Mutating a nanobody against purine nucleoside phosphoramidase

A glutamate on a β-strand sat at the centre of the chosen site on purine nucleoside phosphoramidase, flanked by aspartates, isoleucines and arginines. The binder was a nanobody. All structures and binding effects described here were computed, and none was measured.

Target: MSSVFTQIINGKLPADIVHEDDQCIVIKDIHPQAPVHLLVIPRKPLLSLAEADDSDAALLGHLMLVARRVANDAGIGHGFRLIANNGAAAGQTVDHLHFHILGGRRYGEANL

Starting nanobody: QVQLVESGGGLVQAGGSLRLSCAASGRTIKDYAMGWFRQAPGKEREIVGAIWRGGRSTYYADSVRGRVTISRDYAQNTVYLQMNSLKPEDTAVYYCAASDAALPREEFTPENFDYWGQGTQVTVSS

Co-folded model of the target and the binder:
């Protein structure tokens, strides 16, 4: 409710929205780390992936399928990374579950 | 900036069907959530249904669920409302509306849409 993502989801802050449905929104990252950098954000304000429970399985599955679709629509369907940063030590900066989609460049195993 | 023009209204017998069109210009409809609203005489403007951007995800009000379908054609920059099994209580002016804000389904209300067409009259006779 109080996160920047909650404000975007409720129309209180602007964002570059590329997808919306009943369960989630997909926006462009304002500080892209790749030529294509999208954020898949559930409307449900889960703090992180670690805070999800088994009843969230259908939501999480939906988010993965949305990620696939928007990656295809962005032209990176044959090569993208899907990243969930869980916790500050892993680089999570907003306390609202979100998945990064990164693509439009070549990645190697050394970039993990 | 987006301009919206509705068409396709008219007089129809109860049980009949009608398709409304909302032609958009100035901006592409892919940048907006698109909604259909209606206002019967003496009543407030109410949501009929909406389509979110980026897919085919739709919402329909309970009063019309199962009888209406929203679709869009990006090449024609047009949104449609197909109405079937029409009833006299569906008589209203129907408006097309657009919002460039993210909207959860609970926020499909007139105050959250910034761009409106002029409306088209639908009259359903018994």
């Amino acid at each position: 409710m109080s996160s920047v993502f909650t404000q975007i989801i409720n129309g209180k802050l602007p964002a570059d929205i590329v997808h919306e449905d009943d369960q989630c929104i997909v926006i462009k990252d304002i500080h892209p780390q790749a030529p294509v950098h999208l954020l898949v954000i559930p409307r449900k304000p889960l703090l992180s992936l670690a805070e999800a429970d088994d009843s969230d399985a259908a939501l999480l599955g939906h988010l993965m399928l949305v990620a696939r679709r928007v990656a295809n629509d962005a032209g990176i369907g044959h090569g993208f990374r899907l990243i969930a940063n869980n916790g500050a030590a892993a680089g999570q900066t907003v306390d609202h579950l979100h998945f990064h989609i990164l693509g439009g460049r070549r990645y190697g195993e050394a970039n993990l | 900036q987006v301009q919206l023009v509705e068409s396709g209204g008219g007089l129809v017998q109860a049980g009949g069907s009608l398709r409304l069109s909302c032609a958009a210009s100035g901006r592409t409809i892919k940048d907006y959530a698109m909604g259909w609203f209606r206002q019967a005489p003496g009543k407030e403007r109410e949501i009929v249904g909406a389509i979110w951007r980026g897919g085919r995800s739709t919402y329909y009000a309970d009063s019309v669920r199962g009888r209406v379908t929203i679709s869009r054609d990006y090449a024609q920059n047009t949104v449609y409302l197909q109405m079937n099994s029409l009833k006299p209580e569906d008589t209203a002016v129907y408006y097309c509306a657009a919002s460039d804000a993210a909207l959860p389904r609970e926020e499909f209300t007139p105050e959250n849409f910034d761009y409106w067409g002029q409306g088209t009259q639908v009259t359903v006779s018994s």

Numbering ran sequentially along each chain, without an antibody numbering scheme. At the start, the nanobody's CDR2 loop lay against that glutamate, the target's Glu20, and its neighbours Ile17, Asp21 and Asp22. CDR3 also reached the target's Ile9, Gly11 and Arg43. Each trial mutated the best nanobody so far, called the template.

Trial 1 changed serine 57 to glycine in CDR2 and alanine 102 to aspartate in CDR3. Ser57 had rested against the target's Asp21, while Ala102 lay on its Ile9 and made a main-chain hydrogen bond with its Gly11. Against the template, the variant lost heavily on predicted affinity. No reliable binding arrangement emerged, so new contacts could not be read. A carboxylate may have suited neither greasy Ile9 nor the acidic patch nearby, though glycine also removed a contacting side chain.

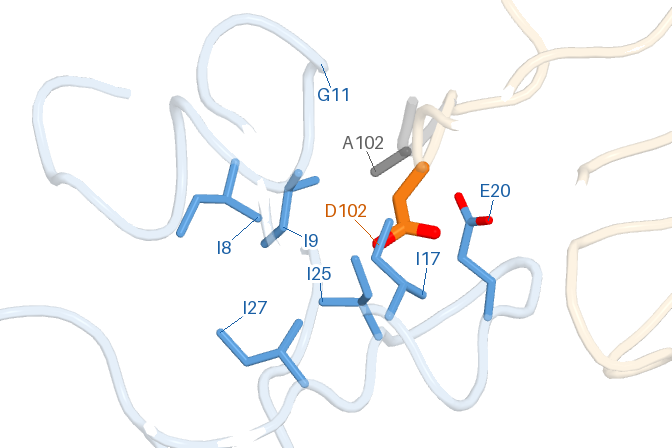
Alanine 102 to aspartate, overlaid on the template's pose near target Ile9, Gly11 and Glu20, with the old side chain gray, the new one orange and target residues blue. Here and below, any dashes link polar atoms that lie close in one sampled model; the description keeps to bonds found in a majority of the models.

Trial 2 changed arginine 53 to leucine in CDR2 and proline 104 to tyrosine in CDR3. Arg53 had lain against the target's Ile17 and held its Glu20 by a salt bridge and a main-chain hydrogen bond. Pro104 only grazed the target's Ile9, Asn10 and Arg43. Were the binder to take on both mutations, the predicted result would be a large loss of binding. The model could not place the variant with confidence. Leucine could not pair with a carboxylate, a plausible cost alongside the loss of proline's rigidity.

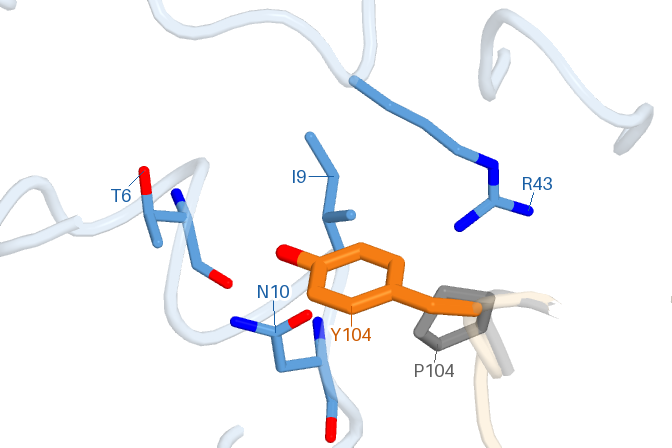
Proline 104 to tyrosine, overlaid on the template's pose near target Ile9, Asn10 and Arg43.

Trial 3 changed glycine 55 to leucine in CDR2 and leucine 103 to phenylalanine in CDR3. Gly55 had brushed the target's His19 and Arg69, and the backbone of Leu103 hydrogen-bonded to its Glu20 and Arg43. For this binder, the pair was predicted to hinder binding severely. The resulting complex was too uncertain to interpret. Glycine can adopt backbone angles that other residues resist, so replacing it may have distorted CDR2.

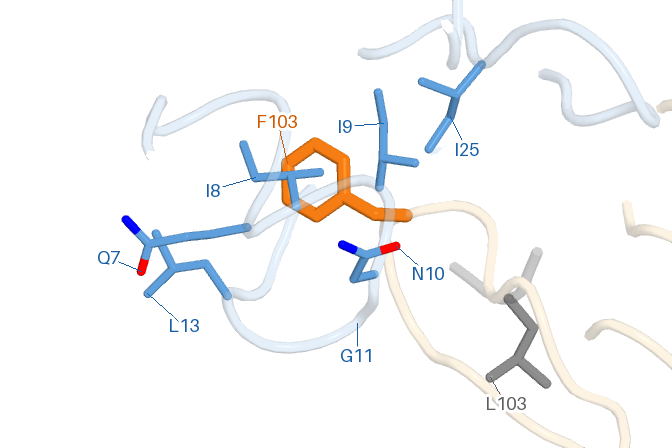
Leucine 103 to phenylalanine, overlaid on the template's pose near target Ile8, Ile9 and Asn10.

Trial 4 changed alanine 102 to tyrosine and proline 104 to tyrosine. Both CDR3 residues had faced the target's Ile9, the alanine closely and the proline loosely. Due to these mutations, the modelled interaction was badly undermined. No dependable pose was found. Aromatic rings probably needed more room than was available where the loop's backbone ran so near the target.

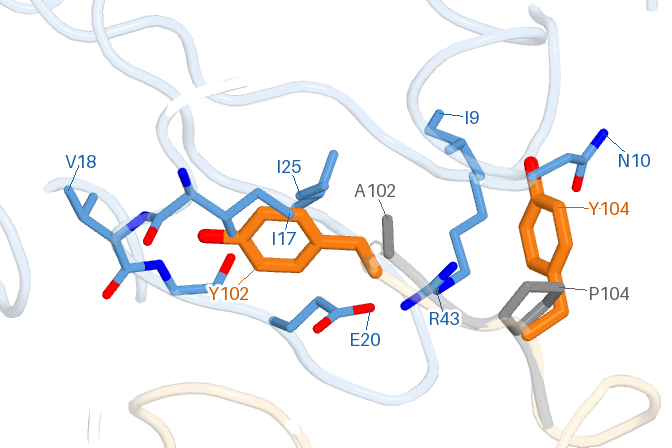
Alanine 102 and proline 104 to tyrosine, overlaid on the template's pose near target Ile9, Glu20 and Arg43.

Trial 5 changed arginine 53 to asparagine and, in CDR3, alanine 101 to asparagine. Arg53 had paired with the target's Glu20, while Ala101 lightly touched that residue, Gly11 and Ile17. The variant fell far behind the template on predicted affinity, and its position on the target was unresolved. Asparagine can donate hydrogen bonds, but it probably lacked the reach and charge to stand in for arginine.

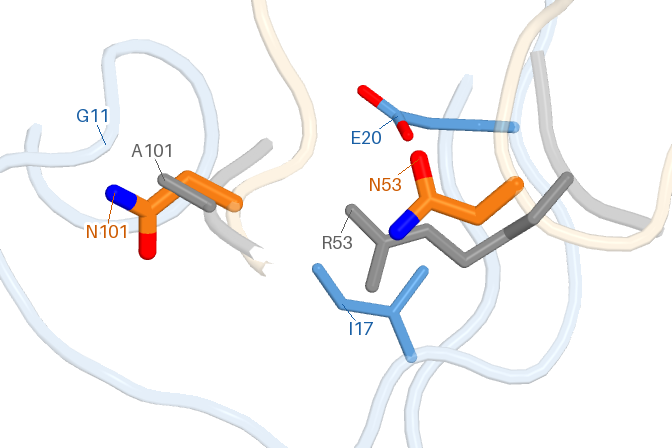
Arginine 53 and alanine 101 to asparagine, overlaid on the template's pose near target Gly11, Ile17 and Glu20.

Trial 6 changed leucine 103 to valine and arginine 105 to tyrosine, both in CDR3. Leu103 had bonded through its backbone to the target's Glu20 and Arg43, and Arg105 formed a salt bridge with its Asp22. Adopting both would, by prediction, bring a loss of binding. Again no trustworthy arrangement appeared. Tyrosine removed a positive charge facing an acid, and valine's branching close to the backbone may have shifted the loop.

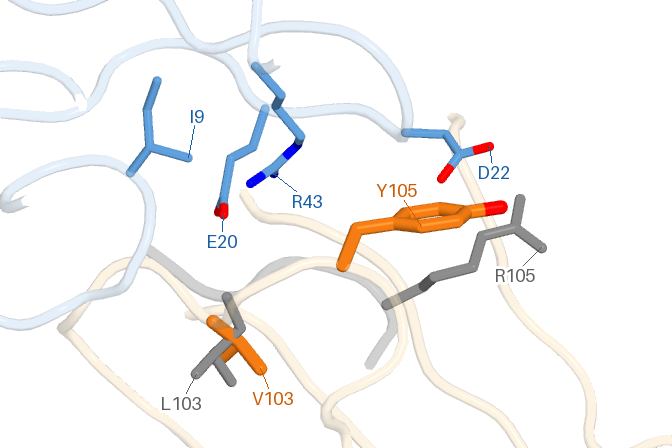
Leucine 103 to valine and arginine 105 to tyrosine, overlaid on the template's pose near target Glu20, Asp22 and Arg43.

Trial 7 changed proline 104 to valine and arginine 105 to histidine. The proline had skimmed the target's Ile9, Asn10 and Arg43, and the arginine had paired with its Asp22. For this binder, the combination was expected to hinder binding greatly. The model settled on no convincing complex. Histidine, shorter and mostly uncharged at neutral pH, was probably a poor substitute, although the proline's loss could also have mattered.

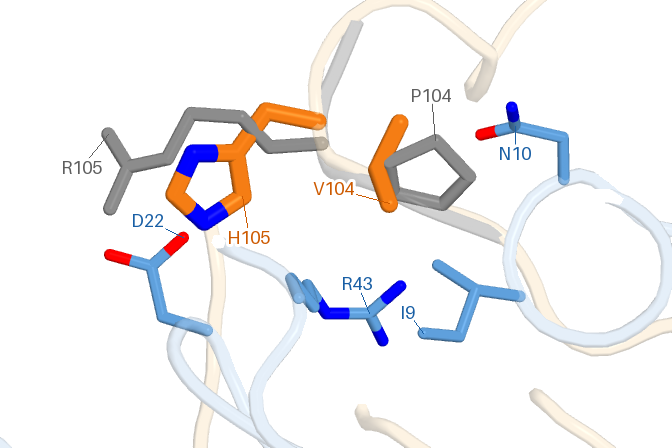
Proline 104 to valine and arginine 105 to histidine, overlaid on the template's pose near target Ile9, Asp22 and Arg43.

Trial 8 changed serine 99 to alanine and aspartate 100 to threonine at the start of CDR3. Ser99 had made no lasting contact with the target, and Asp100 only grazed its Ile17. Due to this pair, the predicted interaction was strongly reinforced, and the variant became the template. Neither new residue touched the target consistently. Elsewhere, the nanobody's Arg53 gained packing and a further backbone hydrogen bond to the target's Glu20, while its Arg56 came near the target's like-charged Arg69. The benefit seemed indirect, perhaps from a better loop shape or from shedding a negative charge near an acidic surface.

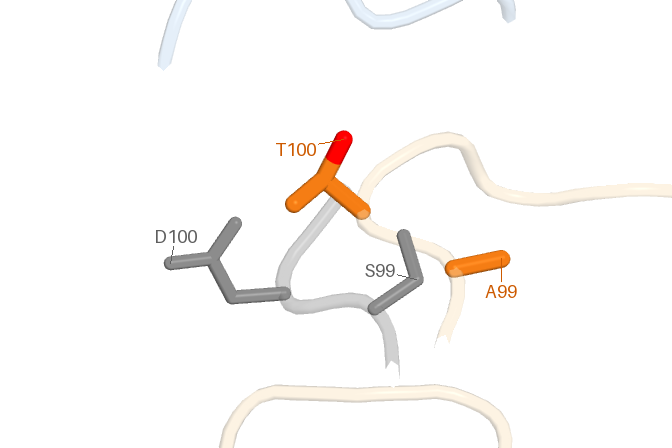
Serine 99 to alanine and aspartate 100 to threonine, with no target residue near enough to be drawn.

Trial 9 changed arginine 56 to serine in CDR2 and arginine 105 to lysine. Arg56 had sat near the target's Arg69, while Arg105 now held its Asp22 by packing, a backbone hydrogen bond and a salt bridge. Against the template, the variant won on predicted affinity, and both mutations were carried forward. Lys105 kept all those contacts, and Ser56 merely brushed Arg69. Relief of repulsion between positive charges was a likely explanation, though neither mutation was tested alone.

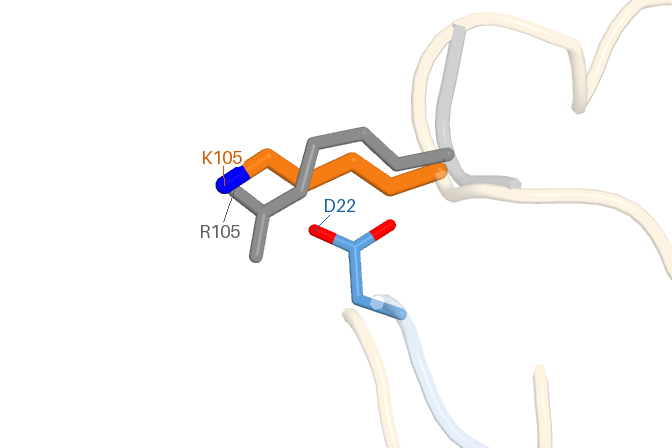
Arginine 105 to lysine, beside target Asp22.

Trial 10 changed arginine 53 to tryptophan and glycine 55 to glutamate. Arg53 had packed against the target's Ile17 and Glu20 and bonded to the latter, while Gly55 lay lightly by its His19 and Arg69. Were the binder to take on these mutations, a steep loss of binding would be expected. No credible pose resulted. Trading a positive charge for a bulky ring while adding an acid probably made CDR2 a poor match for the target's acidic stretch.

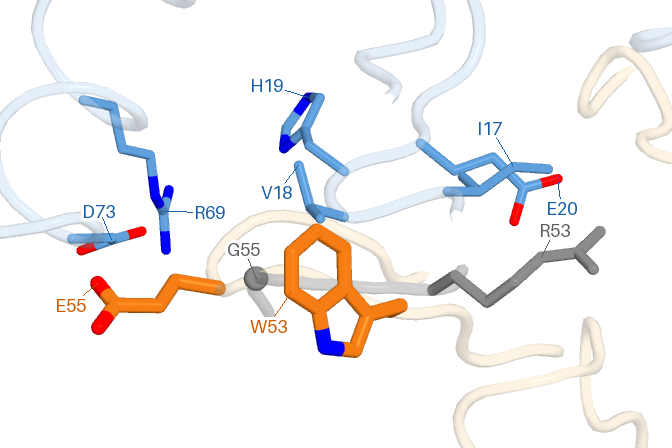
Arginine 53 to tryptophan and glycine 55 to glutamate, overlaid on the template's pose near target His19, Glu20 and Arg69.

Trial 11 changed glycine 54 to serine in CDR2 and returned alanine 99 to serine. Gly54 had skimmed the target's Val18 and His19, and Ala99 had no regular partner. For this binder, these small changes hindered predicted binding sharply and left its placement uncertain. The old contacts did not explain this. CDR2 may have needed the glycine, or the reversal may have undone part of the gain from trial 8.

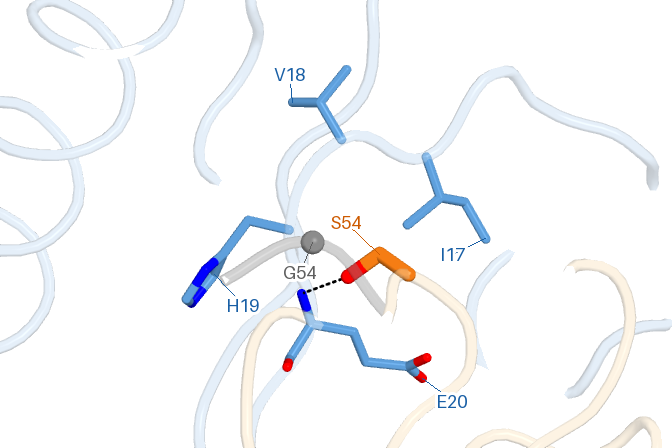
Glycine 54 to serine, near target Val18, His19 and Glu20.

Trial 12 changed alanine 33 to leucine in CDR1 and glycine 54 to proline. Ala33 had only just reached the target's Glu20, and Gly54 its Val18 and His19. Due to the two mutations, the computed interaction was severely undermined, with no well-defined complex to inspect. Proline may have forced an unsuitable bend on CDR2, and leucine may have crowded Glu20.

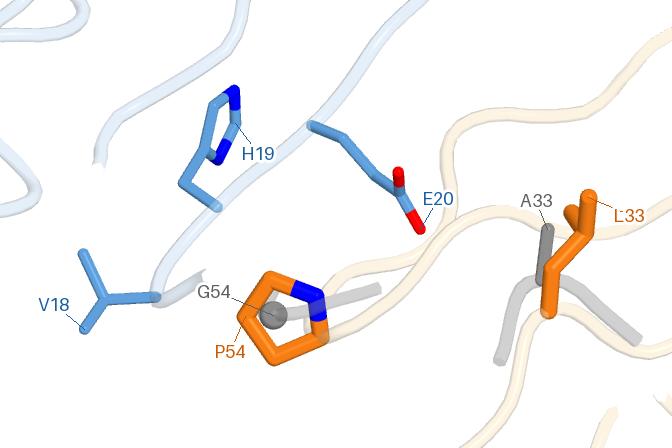
Alanine 33 to leucine and glycine 54 to proline, near target Val18, His19 and Glu20.

Trial 13 changed tryptophan 52 to isoleucine in CDR2 and proline 104 to leucine. Trp52 had spread across the target's Glu20, Asp21 and Asp22, and Pro104 by now rested against its Arg43. The variant trailed the template by a wide margin in predicted affinity and could not be positioned reliably. Isoleucine probably could not cover the surface that the flat indole ring had, and leucine gave up proline's restraint on the loop.

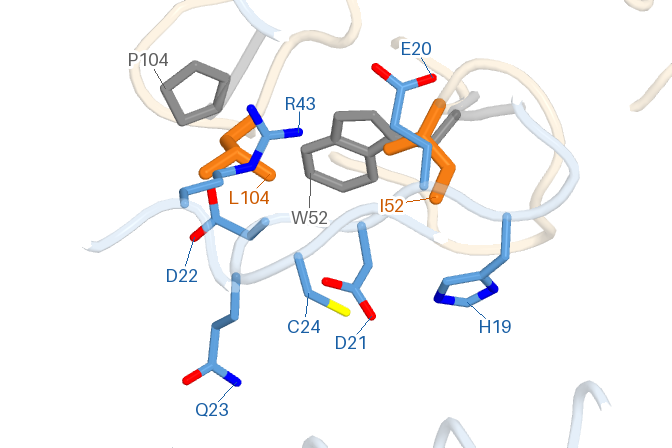
Tryptophan 52 to isoleucine and proline 104 to leucine, overlaid on the template's pose near target Glu20, Asp21, Asp22 and Arg43.

Trial 14 changed glycine 55 to phenylalanine and lysine 105 to glycine. Gly55 had been at the fringe of the target's His19 and Arg69, while Lys105 packed and bonded against its Asp22. With both in place, the expected result would be a major loss of binding. The model offered no firm pose. Either added bulk in the CDR2 turn or removal of the long, charged side chain could have been responsible.

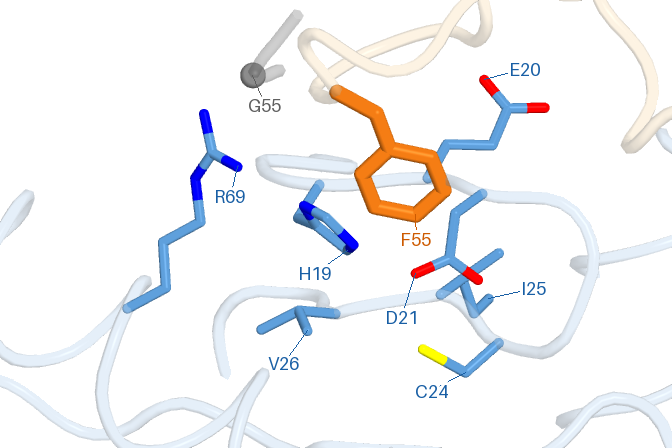
Glycine 55 to phenylalanine, overlaid on the template's pose near target His19, Asp21 and Arg69.

Trial 15 changed serine 56 to glycine and serine 57 to threonine in CDR2. Ser56 had brushed the target's Arg69, and Ser57 leaned on its Asp21. For this binder, the pair was about neutral for predicted binding, and the template was retained. Thr57 still packed against Asp21, while Gly56 made no persistent contact. The backbone of the nanobody's Gly55 gained a hydrogen bond to Arg69, and that of its Leu103 lost one to the target's Glu20. These shifts may have cancelled out.

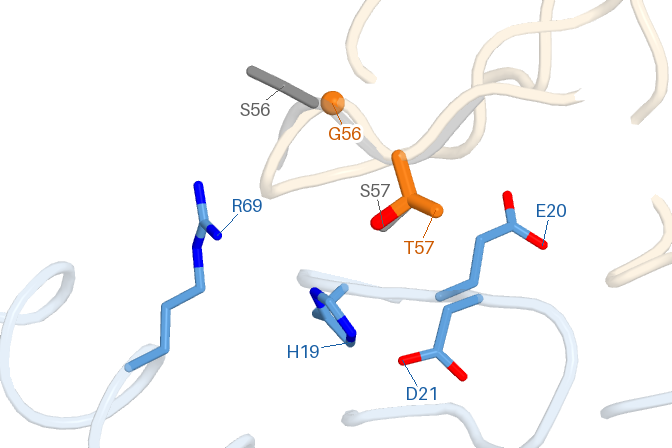
Serine 56 to glycine and serine 57 to threonine, near target Asp21 and Arg69.

Trial 16 changed alanine 101 to valine and alanine 102 to valine. In this template, Ala101 lay against the target's Asn10. Ala102 packed against its Ile9 and Glu20, with backbone hydrogen bonds to Ile9 and Arg43. Due to the valines, the predicted interaction was greatly undermined, and no clear arrangement survived. Even modest branching may have pushed the CDR3 backbone away from its partners.

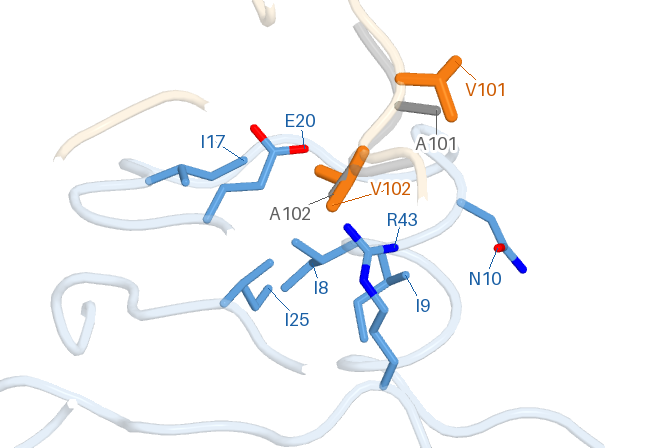
Alanines 101 and 102 to valine, near target Ile9, Asn10, Glu20 and Arg43.

Trial 17 changed glycine 54 to leucine and glycine 55 to serine. These CDR2 glycines had made only glancing contact with the target's Val18, His19 and Arg69. Against the template, the variant lost badly on predicted affinity. Leu54 did pack against Val18, and Ser55 hydrogen-bonded to the backbone of the target's Glu20. However, the nanobody's Ala101 and Ala102 lost their packing on the target's Asn10 and Glu20, respectively. The new CDR2 contacts apparently came at the expense of CDR3's fit.

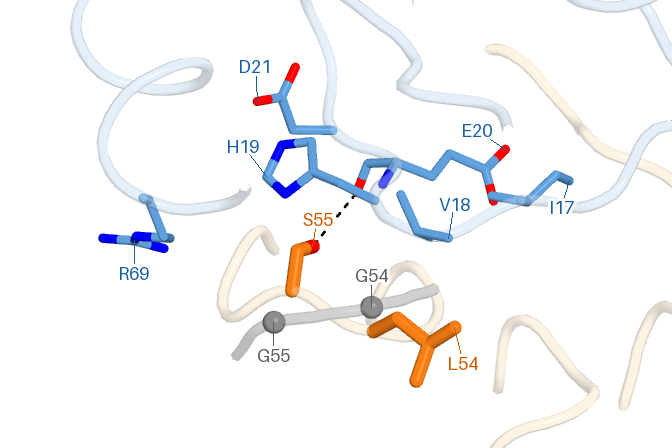
Glycine 54 to leucine and glycine 55 to serine, near target Val18, His19 and Glu20.

Trial 18 changed leucine 103 to isoleucine and proline 104 to serine. The Leu103 backbone had bonded to the target's Glu20 and Arg43, and Pro104 had packed against Arg43. Were the binder to adopt both, modelled binding would drop substantially. Ile103 kept its hydrogen bonds, but Ser104 scarcely reached Arg43. The nanobody also lost the packing of Arg53 on the target's Glu20 and of Ala101 on its Asn10, plus the main-chain bond from Ala102 to its Ile9. Such scattered losses suggested that the original pair had helped set the loop's shape.

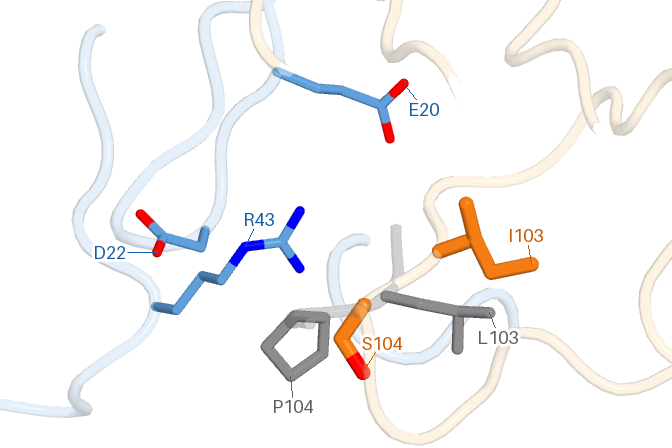
Leucine 103 to isoleucine and proline 104 to serine, near target Glu20, Asp22 and Arg43.

Trial 19 changed alanine 102 to serine and glutamate 106 to asparagine, both in CDR3. Ala102 had nestled among the target's Ile9, Glu20 and Arg43, and Glu106 lay near its like-charged Asp22. For this binder, the pair was predicted to help binding, and it was kept. Ser102 preserved the backbone bonds and the packing on Ile9, and added side-chain hydrogen bonds to Glu20 and Arg43. Asn106 had no steady partner. The nanobody's Leu103 lost its bond to Glu20, and its Lys105 lost the salt bridge to Asp22. A hydroxyl small enough to fit, the removal of repulsion, or both, probably outweighed those losses.

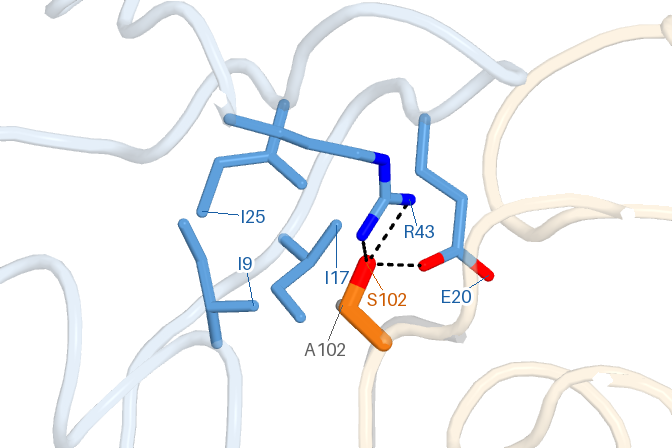
Alanine 102 to serine, near target Ile9, Glu20 and Arg43.

The best design overall combined the mutations of trials 8, 9 and 19, giving Ser56, Ala99, Thr100, Ser102, Lys105 and Asn106. It was predicted to bind far better than the start, with a confidently modelled interface.

Final nanobody: QVQLVESGGGLVQAGGSLRLSCAASGRTIKDYAMGWFRQAPGKEREIVGAIWRGGSSTYYADSVRGRVTISRDYAQNTVYLQMNSLKPEDTAVYYCAAATASLPKNEFTPENFDYWGQGTQVTVSS

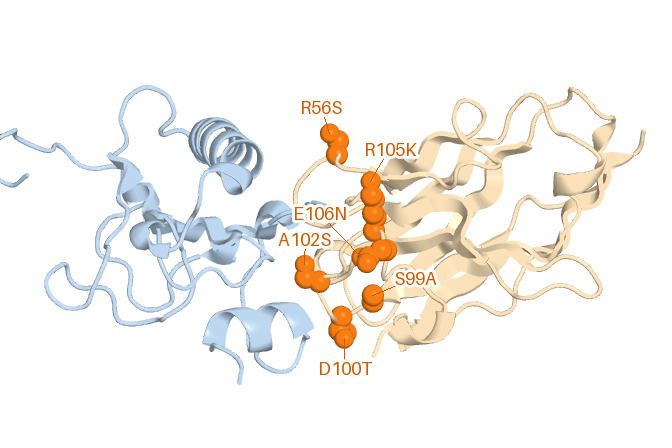
The whole final complex, with the target pale blue, the nanobody pale orange and side chains differing from the start as orange spheres.

Because mutations always came in pairs, the preference at any single position remained an inference. The predictions favored a binder built around the target's Glu20, with Arg53 supplying a long, positive side chain and Trp52 a broad ring across the acidic stretch. Serine or threonine at binder position 57 suited the target's Asp21. In CDR3, they favored small residues, Ala101 against the target's Asn10 and Ser102 among its Ile9, Glu20 and Arg43, followed by Leu103 and Pro104 beside Arg43. Lysine or arginine at binder position 105 suited the target's Asp22, although the final design kept no salt bridge there.

The predictions disfavored replacing the binder's Gly54 or Gly55, adding bulk or branching at positions 101 to 103, and giving up Pro104. They also leaned toward uncharged residues at binder positions 56, 100 and 106, avoiding positive charge beside the target's Arg69 and negative charge near its acidic stretch.